The target was a penicillin-binding C-terminal domain-containing protein from a Verrucomicrobiota bacterium, possibly just one domain of it. The binder was a nanobody (VHH).

Target sequence: MPRKLPPPFLPGTAAEFVARSGNVPRITSPSSEREILLTSANTIPLQAKADADVREIYWFAGKTFIGKGPPQEVVSWKASAGQYELIALDDHGRSASSAITVQ

Starting nanobody: QVQLQESGGGLVQAGGSLRLSCAVSGISVTDLHMYWYRQAPGKQRELVAIIFDDGSTDYADSAKGRFTISRDNTKNTVYLQMDNLKPEDTAVYYCNALDFIDGYWGQGTQVTVSS

Residues are numbered sequentially along each chain, not by an antibody scheme. Every structure and binding outcome here came from computation rather than experiment.

The site combined a strand surface, bearing target Y58, F60, F65 and L89, with neighbouring loops and the N-terminal segment. At the start, binder H33, Y35, I50, F52 and L98 covered that hydrophobic surface, and binder D58 paired with target K68. The framework also took part, with binder R45 and L47 hydrogen-bonded to target H92 and D91.

## Trial 1

H33N/I101R ranked better than the starting design and became the incumbent. In CDR3, I101 had only grazed target S95, whereas R101 lay against target E85 and S97. In CDR1, N33 kept the hydrogen bond to the target K63 backbone but gave up target F60, which binder F52 picked up as the pose shifted. A long, positive side chain plausibly suited the acidic E85, though neither substitution was tested alone.

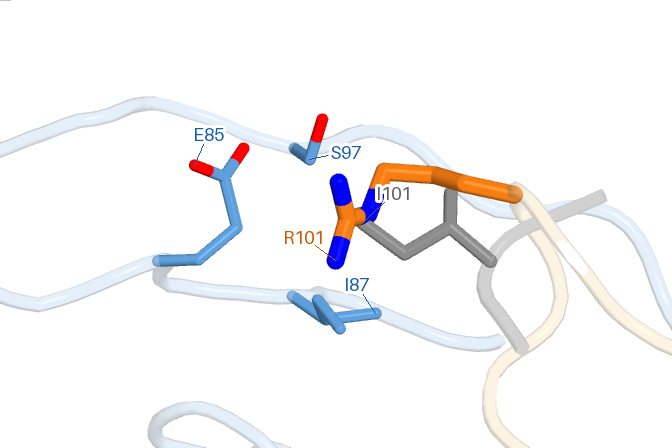
Binder I101R beside target E85, I87 and S97, with the old side chain gray, the new one orange and target residues blue. The close-ups each come from a single predicted structure, whose polar contacts are dashed; the text follows the consensus of the predictions, so the two can differ.

## Trial 2

D58E/F100L was predicted to destabilize the complex greatly. In CDR2, binder E58 kept the salt bridge to target K68 and reached target F65, but lost aspartate's hydrogen bond to target Y58. In CDR3, F100 had rested on target L89 and S95, while L100 found no lasting contact. Either the longer acid or the missing ring could have been responsible.

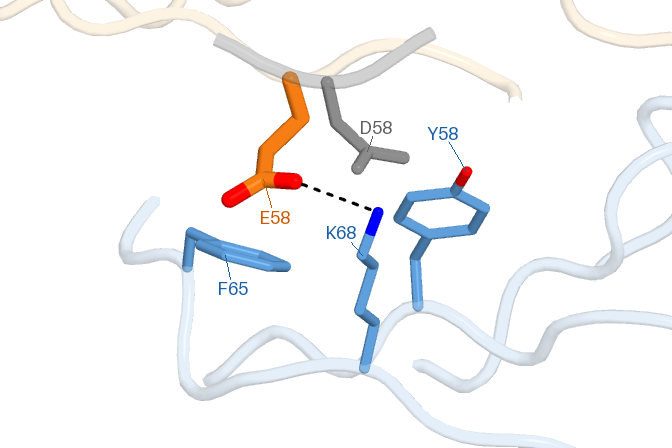
Binder D58E with target Y58, F65 and K68.

## Trial 3

With F52L/D102G, the nanobody was far less likely to bind, by the model. In the incumbent, F52 of CDR2 lay against target F60 and F65, and D102 of CDR3 formed a salt bridge with target K4. The variant could not be placed reliably, so any cost of removing the ring and the charge was inferred from the old contacts.

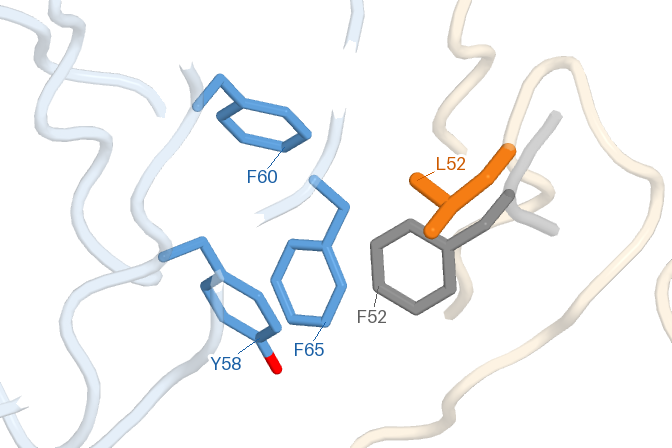
Binder F52L with target Y58, F60 and F65.

## Trial 4

L32Y/D53W/G103Q ranked about level with the incumbent and was not kept. Binder G103 had only brushed target K4, but Q103 hydrogen-bonded to target S95 and the G93 backbone. Binder W53 leaned on target K63, which the aspartate had hardly reached, and Y32 lost leucine's faint contact there. The pose shifted, and binder Q44 lost its hydrogen bond to target R94. Gains and losses may have cancelled.

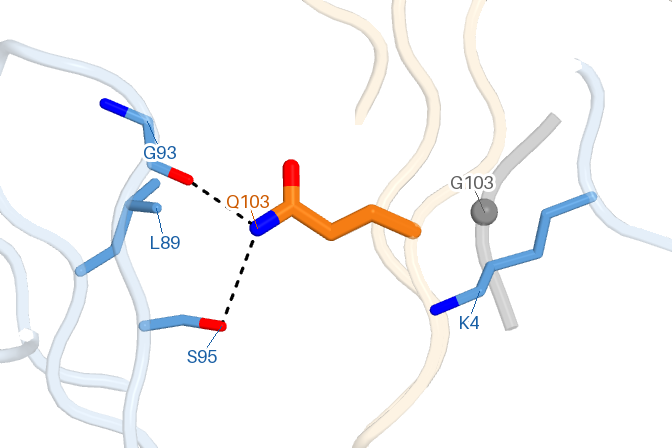
Binder G103Q among target K4, L89, G93 and S95.

## Trial 5

L32F/F52Y ranked far worse than the incumbent, and no dependable pose emerged. Binder L32 had been marginal, near target K63, while F52 sat against target F60 and F65. An added hydroxyl may have been hard to accommodate on that nonpolar patch, or the larger residue at 32 may have disturbed CDR1.

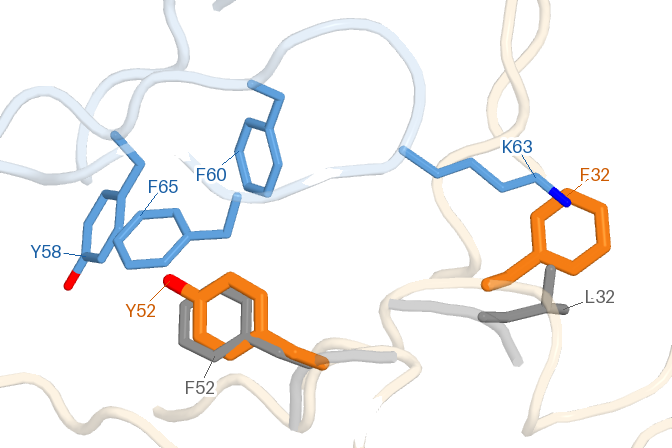
Binder F52Y and L32F laid onto the earlier design's pose, with target Y58, F60, K63 and F65.

## Trial 6

Y35W/F52I/R101N made binding less likely, by the model. In CDR1, W35 met target L89 as tyrosine had. Binder I52 retained target F65 but not F60, and N101 no longer held target E85 or S97. The pose moved, and the shorter reach at 52 and 101 offered a reasonable explanation for the decline.

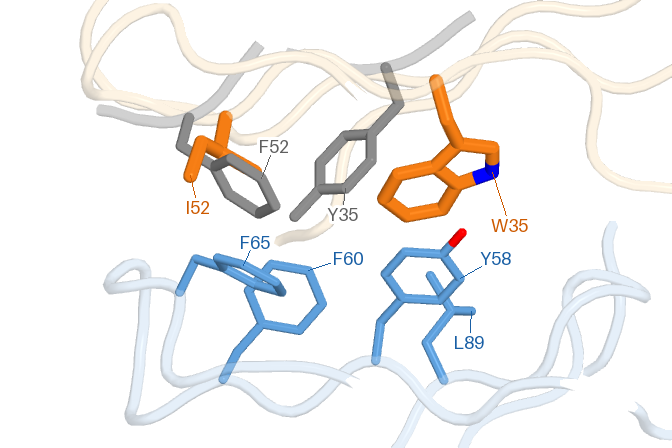
Binder F52I and Y35W with target Y58, F60, F65 and L89.

## Trial 7

For I50V/F100D/G103P, the prediction was a strongly destabilized complex. Binder I50 had touched target Y58, and F100 had covered target L89 and S95. With no trustworthy pose, several causes remained possible: valine shortened a hydrophobic contact, aspartate put charge where a ring had met leucine, and proline restricted the CDR3 backbone at a flexible glycine.

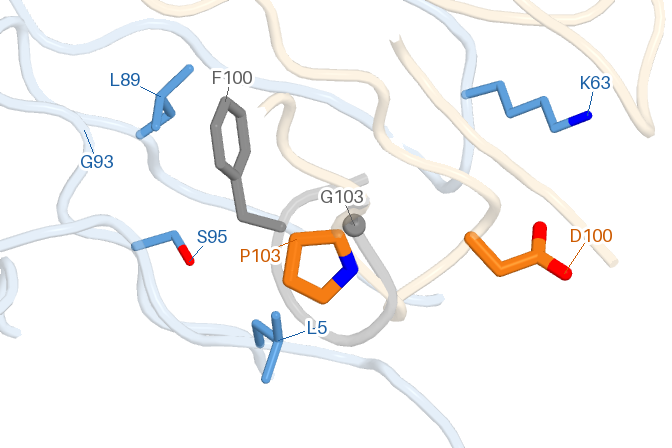
Binder F100D and G103P laid onto the earlier design's pose, with target L5, K63, L89, G93 and S95.

## Trial 8

F52W/D58L/D102L ranked far worse, and its placement was uncertain. The leucines removed the acids that had paired binder D58 with target K68 and binder D102 with target K4. Leucine also could not supply the side-chain hydrogen bond to target Y58. Tryptophan kept position 52 aromatic but may have been too bulky against target F60 and F65.

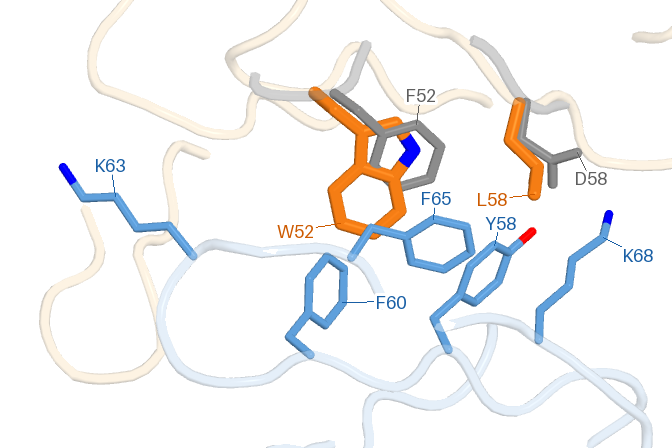
Binder D58L and F52W laid onto the earlier design's pose, with target Y58, F60, K63, F65 and K68.

## Trial 9

By the model, N33Y/D102Y was much less likely to bind. Binder N33 had hydrogen-bonded to the target K63 backbone, and D102 had paired with target K4. The variant had no reliable pose, but large neutral rings were probably poor stand-ins for these compact polar groups.

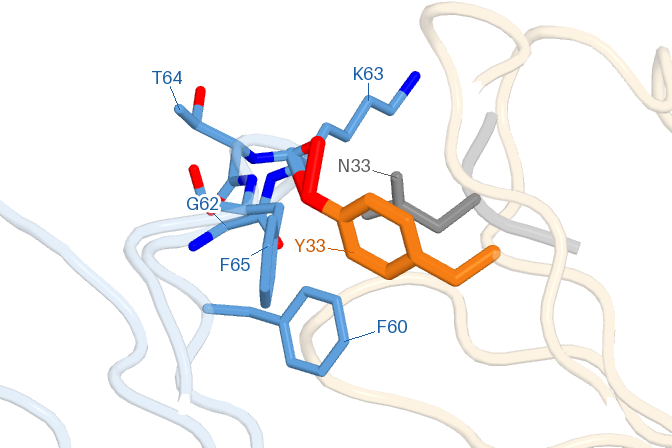
Binder N33Y near target F60, G62, K63, T64 and F65.

## Trial 10

S28T/Y35K/G103Q was predicted to stabilize the complex greatly and became the incumbent. Where glycine had offered almost nothing, binder Q103 again hydrogen-bonded to target S95 and the G93 backbone. Binder K35 kept tyrosine's contact with target L89, presumably through its aliphatic stem, and position 28 had no steady contact before or after.

In the shifted pose, binder N33 and L98 regained target F60 and binder Y37 met target H92, while I50 drew back from target Y58. G103Q had also been present in the level result of trial 4, so its hydrogen bonds alone did not explain the gain. Y35K may have helped the binder settle differently, but this was not isolated.

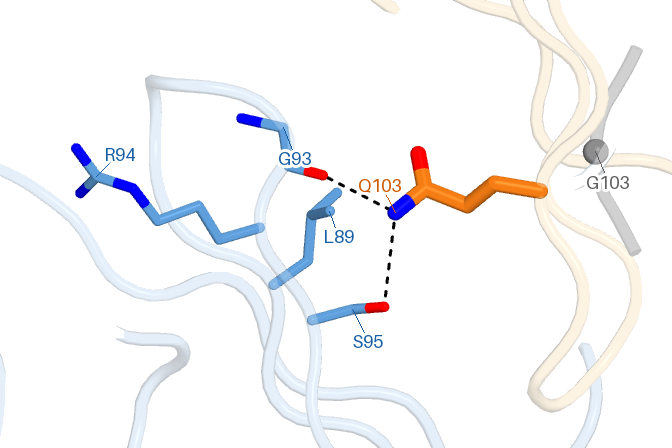
Binder G103Q with target L89, G93, R94 and S95.

## Trial 11

F100L/D102E ranked far worse than the new incumbent. Binder F100 had by now moved against target G62, K63 and E85, and D102 still paired with target K4. The substitutions preserved hydrophobicity and charge, yet yielded no credible pose, suggesting that shape or length mattered at one or both positions.

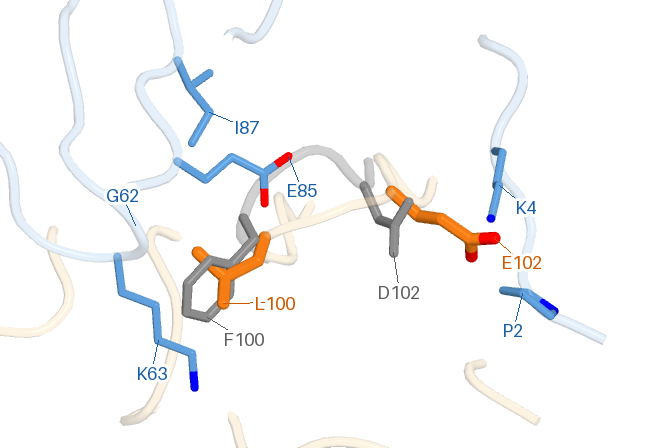
Binder F100L and D102E laid onto the earlier design's pose, with target P2, K4, G62, K63, E85 and I87.

## Trial 12

F52L/R101M was predicted to destabilize the complex severely, and the binder's position was left unresolved. In the incumbent, F52 spanned target Y58, F60 and F65, and R101 formed a salt bridge with target E85. Leucine lacked the flat ring and methionine the charge, and either loss could have accounted for the result.

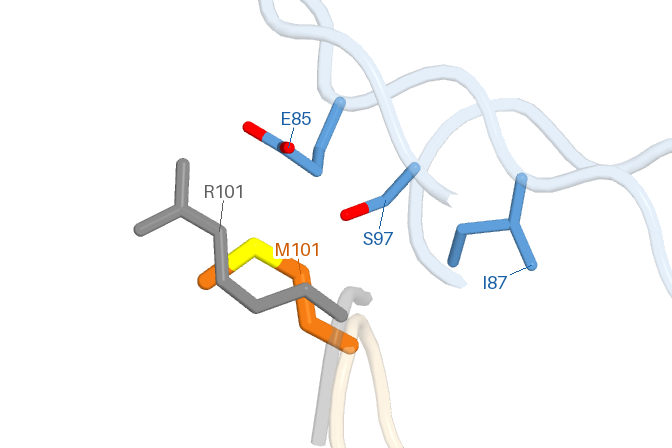
Binder R101M beside target E85, I87 and S97.

## Trial 13

I50F/F52Q left the nanobody far less likely to bind, by the model. Both CDR2 positions had faced the target's aromatic patch, I50 only loosely. The variant adopted a different pose, with F50 against target F17, R20 and S21, and Q52 hydrogen-bonded to the target R20 backbone. Extra bulk at 50 or polarity at 52 may have made the original arrangement unfavorable.

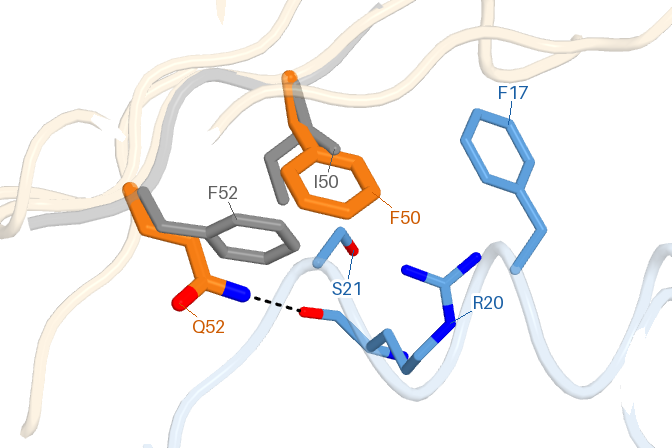
Binder F52Q and I50F, with the old binder laid onto the new pose, near target F17, R20 and S21.

## Trial 14

The D58E/D99Y variant ranked far worse and could not be positioned with confidence. Tyrosine removed the CDR3 charge that had paired D99 with target K63. Binder D58 had engaged target Y58 and K68, and glutamate may have lost the hydrogen bond to Y58, as in trial 2.

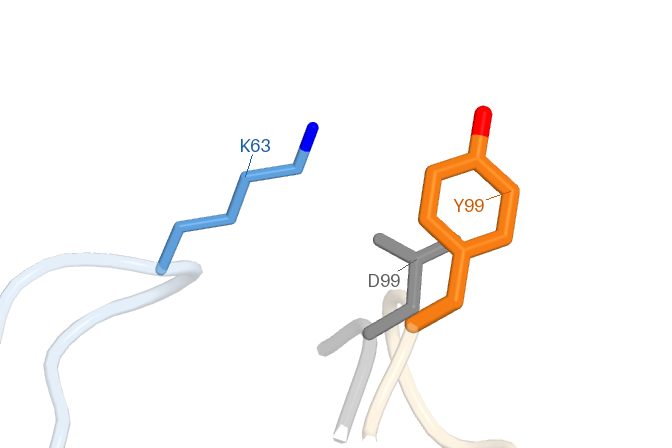
Binder D99Y laid onto the earlier design's pose, with target K63.

## Trial 15

D31E/N33L/D53E was predicted to destabilize the complex substantially. Binder E31 and E53 both reached target K63, which the aspartates had only skimmed. Binder L33 stayed on target F60 but lacked asparagine's hydrogen bond to the K63 backbone. As the pose shifted, framework Q39 and Y94 left target F9 and P7, and binder L98 left F60. These losses apparently outweighed the new contacts.

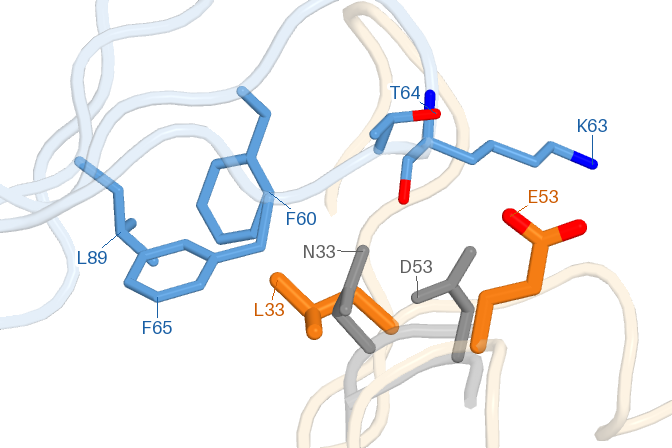
Binder N33L and D53E with target F60, K63, T64, F65 and L89.

## Trial 16

I50V/F52I/D102Y ranked far worse than the incumbent. Binder position 50 remained peripheral, but I52 kept only target F65 of the aromatic patch, and Y102 offered no steady contact in place of the salt bridge to target K4. The shifted binder also lost contacts along the target's N-terminal segment. The substitutions at 52 and 102 seemed the likelier causes.

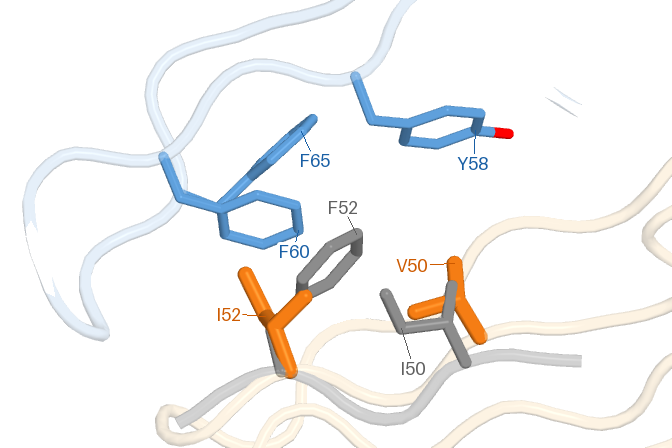
Binder F52I and I50V with target Y58, F60 and F65.

## The final design and the target's preferences

The best design came from trial 10. It carried S28T/H33N/Y35K/I101R/G103Q, ranked far better than the start and had a confidently predicted interface.

Final sequence: QVQLQESGGGLVQAGGSLRLSCAVSGITVTDLNMKWYRQAPGKQRELVAIIFDDGSTDYADSAKGRFTISRDNTKNTVYLQMDNLKPEDTAVYYCNALDFRDQYWGQGTQVTVSS

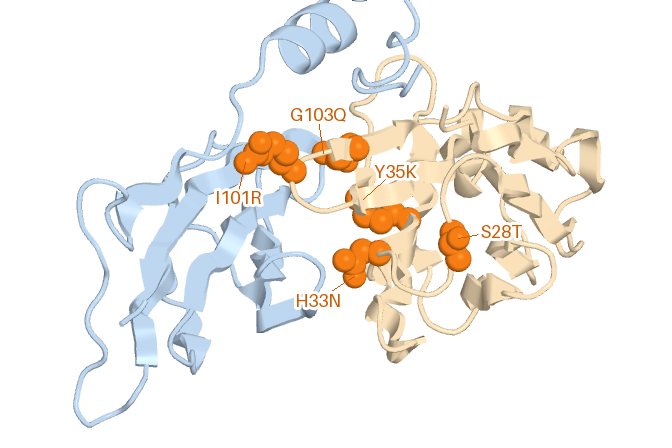
The whole final complex, with the target pale blue, the binder pale orange and side chains that differ from the start as orange spheres.

Because substitutions always came in groups, preferences at single positions remained inferences. The predictions favored phenylalanine at binder 52, against target Y58, F60 and F65, and at binder 100, against target G62, K63 and E85. Around these rings they favored complementary charges: aspartates at binder 58, 99 and 102 for target K68, K63 and K4, respectively, and arginine at 101 for target E85.

The preferred design also used amides at binder 33 and 103 to hydrogen-bond to the target backbone, and lysine at 35 against target L89. Its framework, which was never varied, held target D91 and H92 through L47 and R45, and the target's N-terminal segment through W105 and Q107, among others.

The predictions disfavored every variant that replaced binder F52, F100, D58 or D102, even with a close relative. They argued against trading these rings for aliphatic side chains, lengthening or neutralizing the salt-bridging aspartates, and putting a bulky or nonpolar residue at binder 33.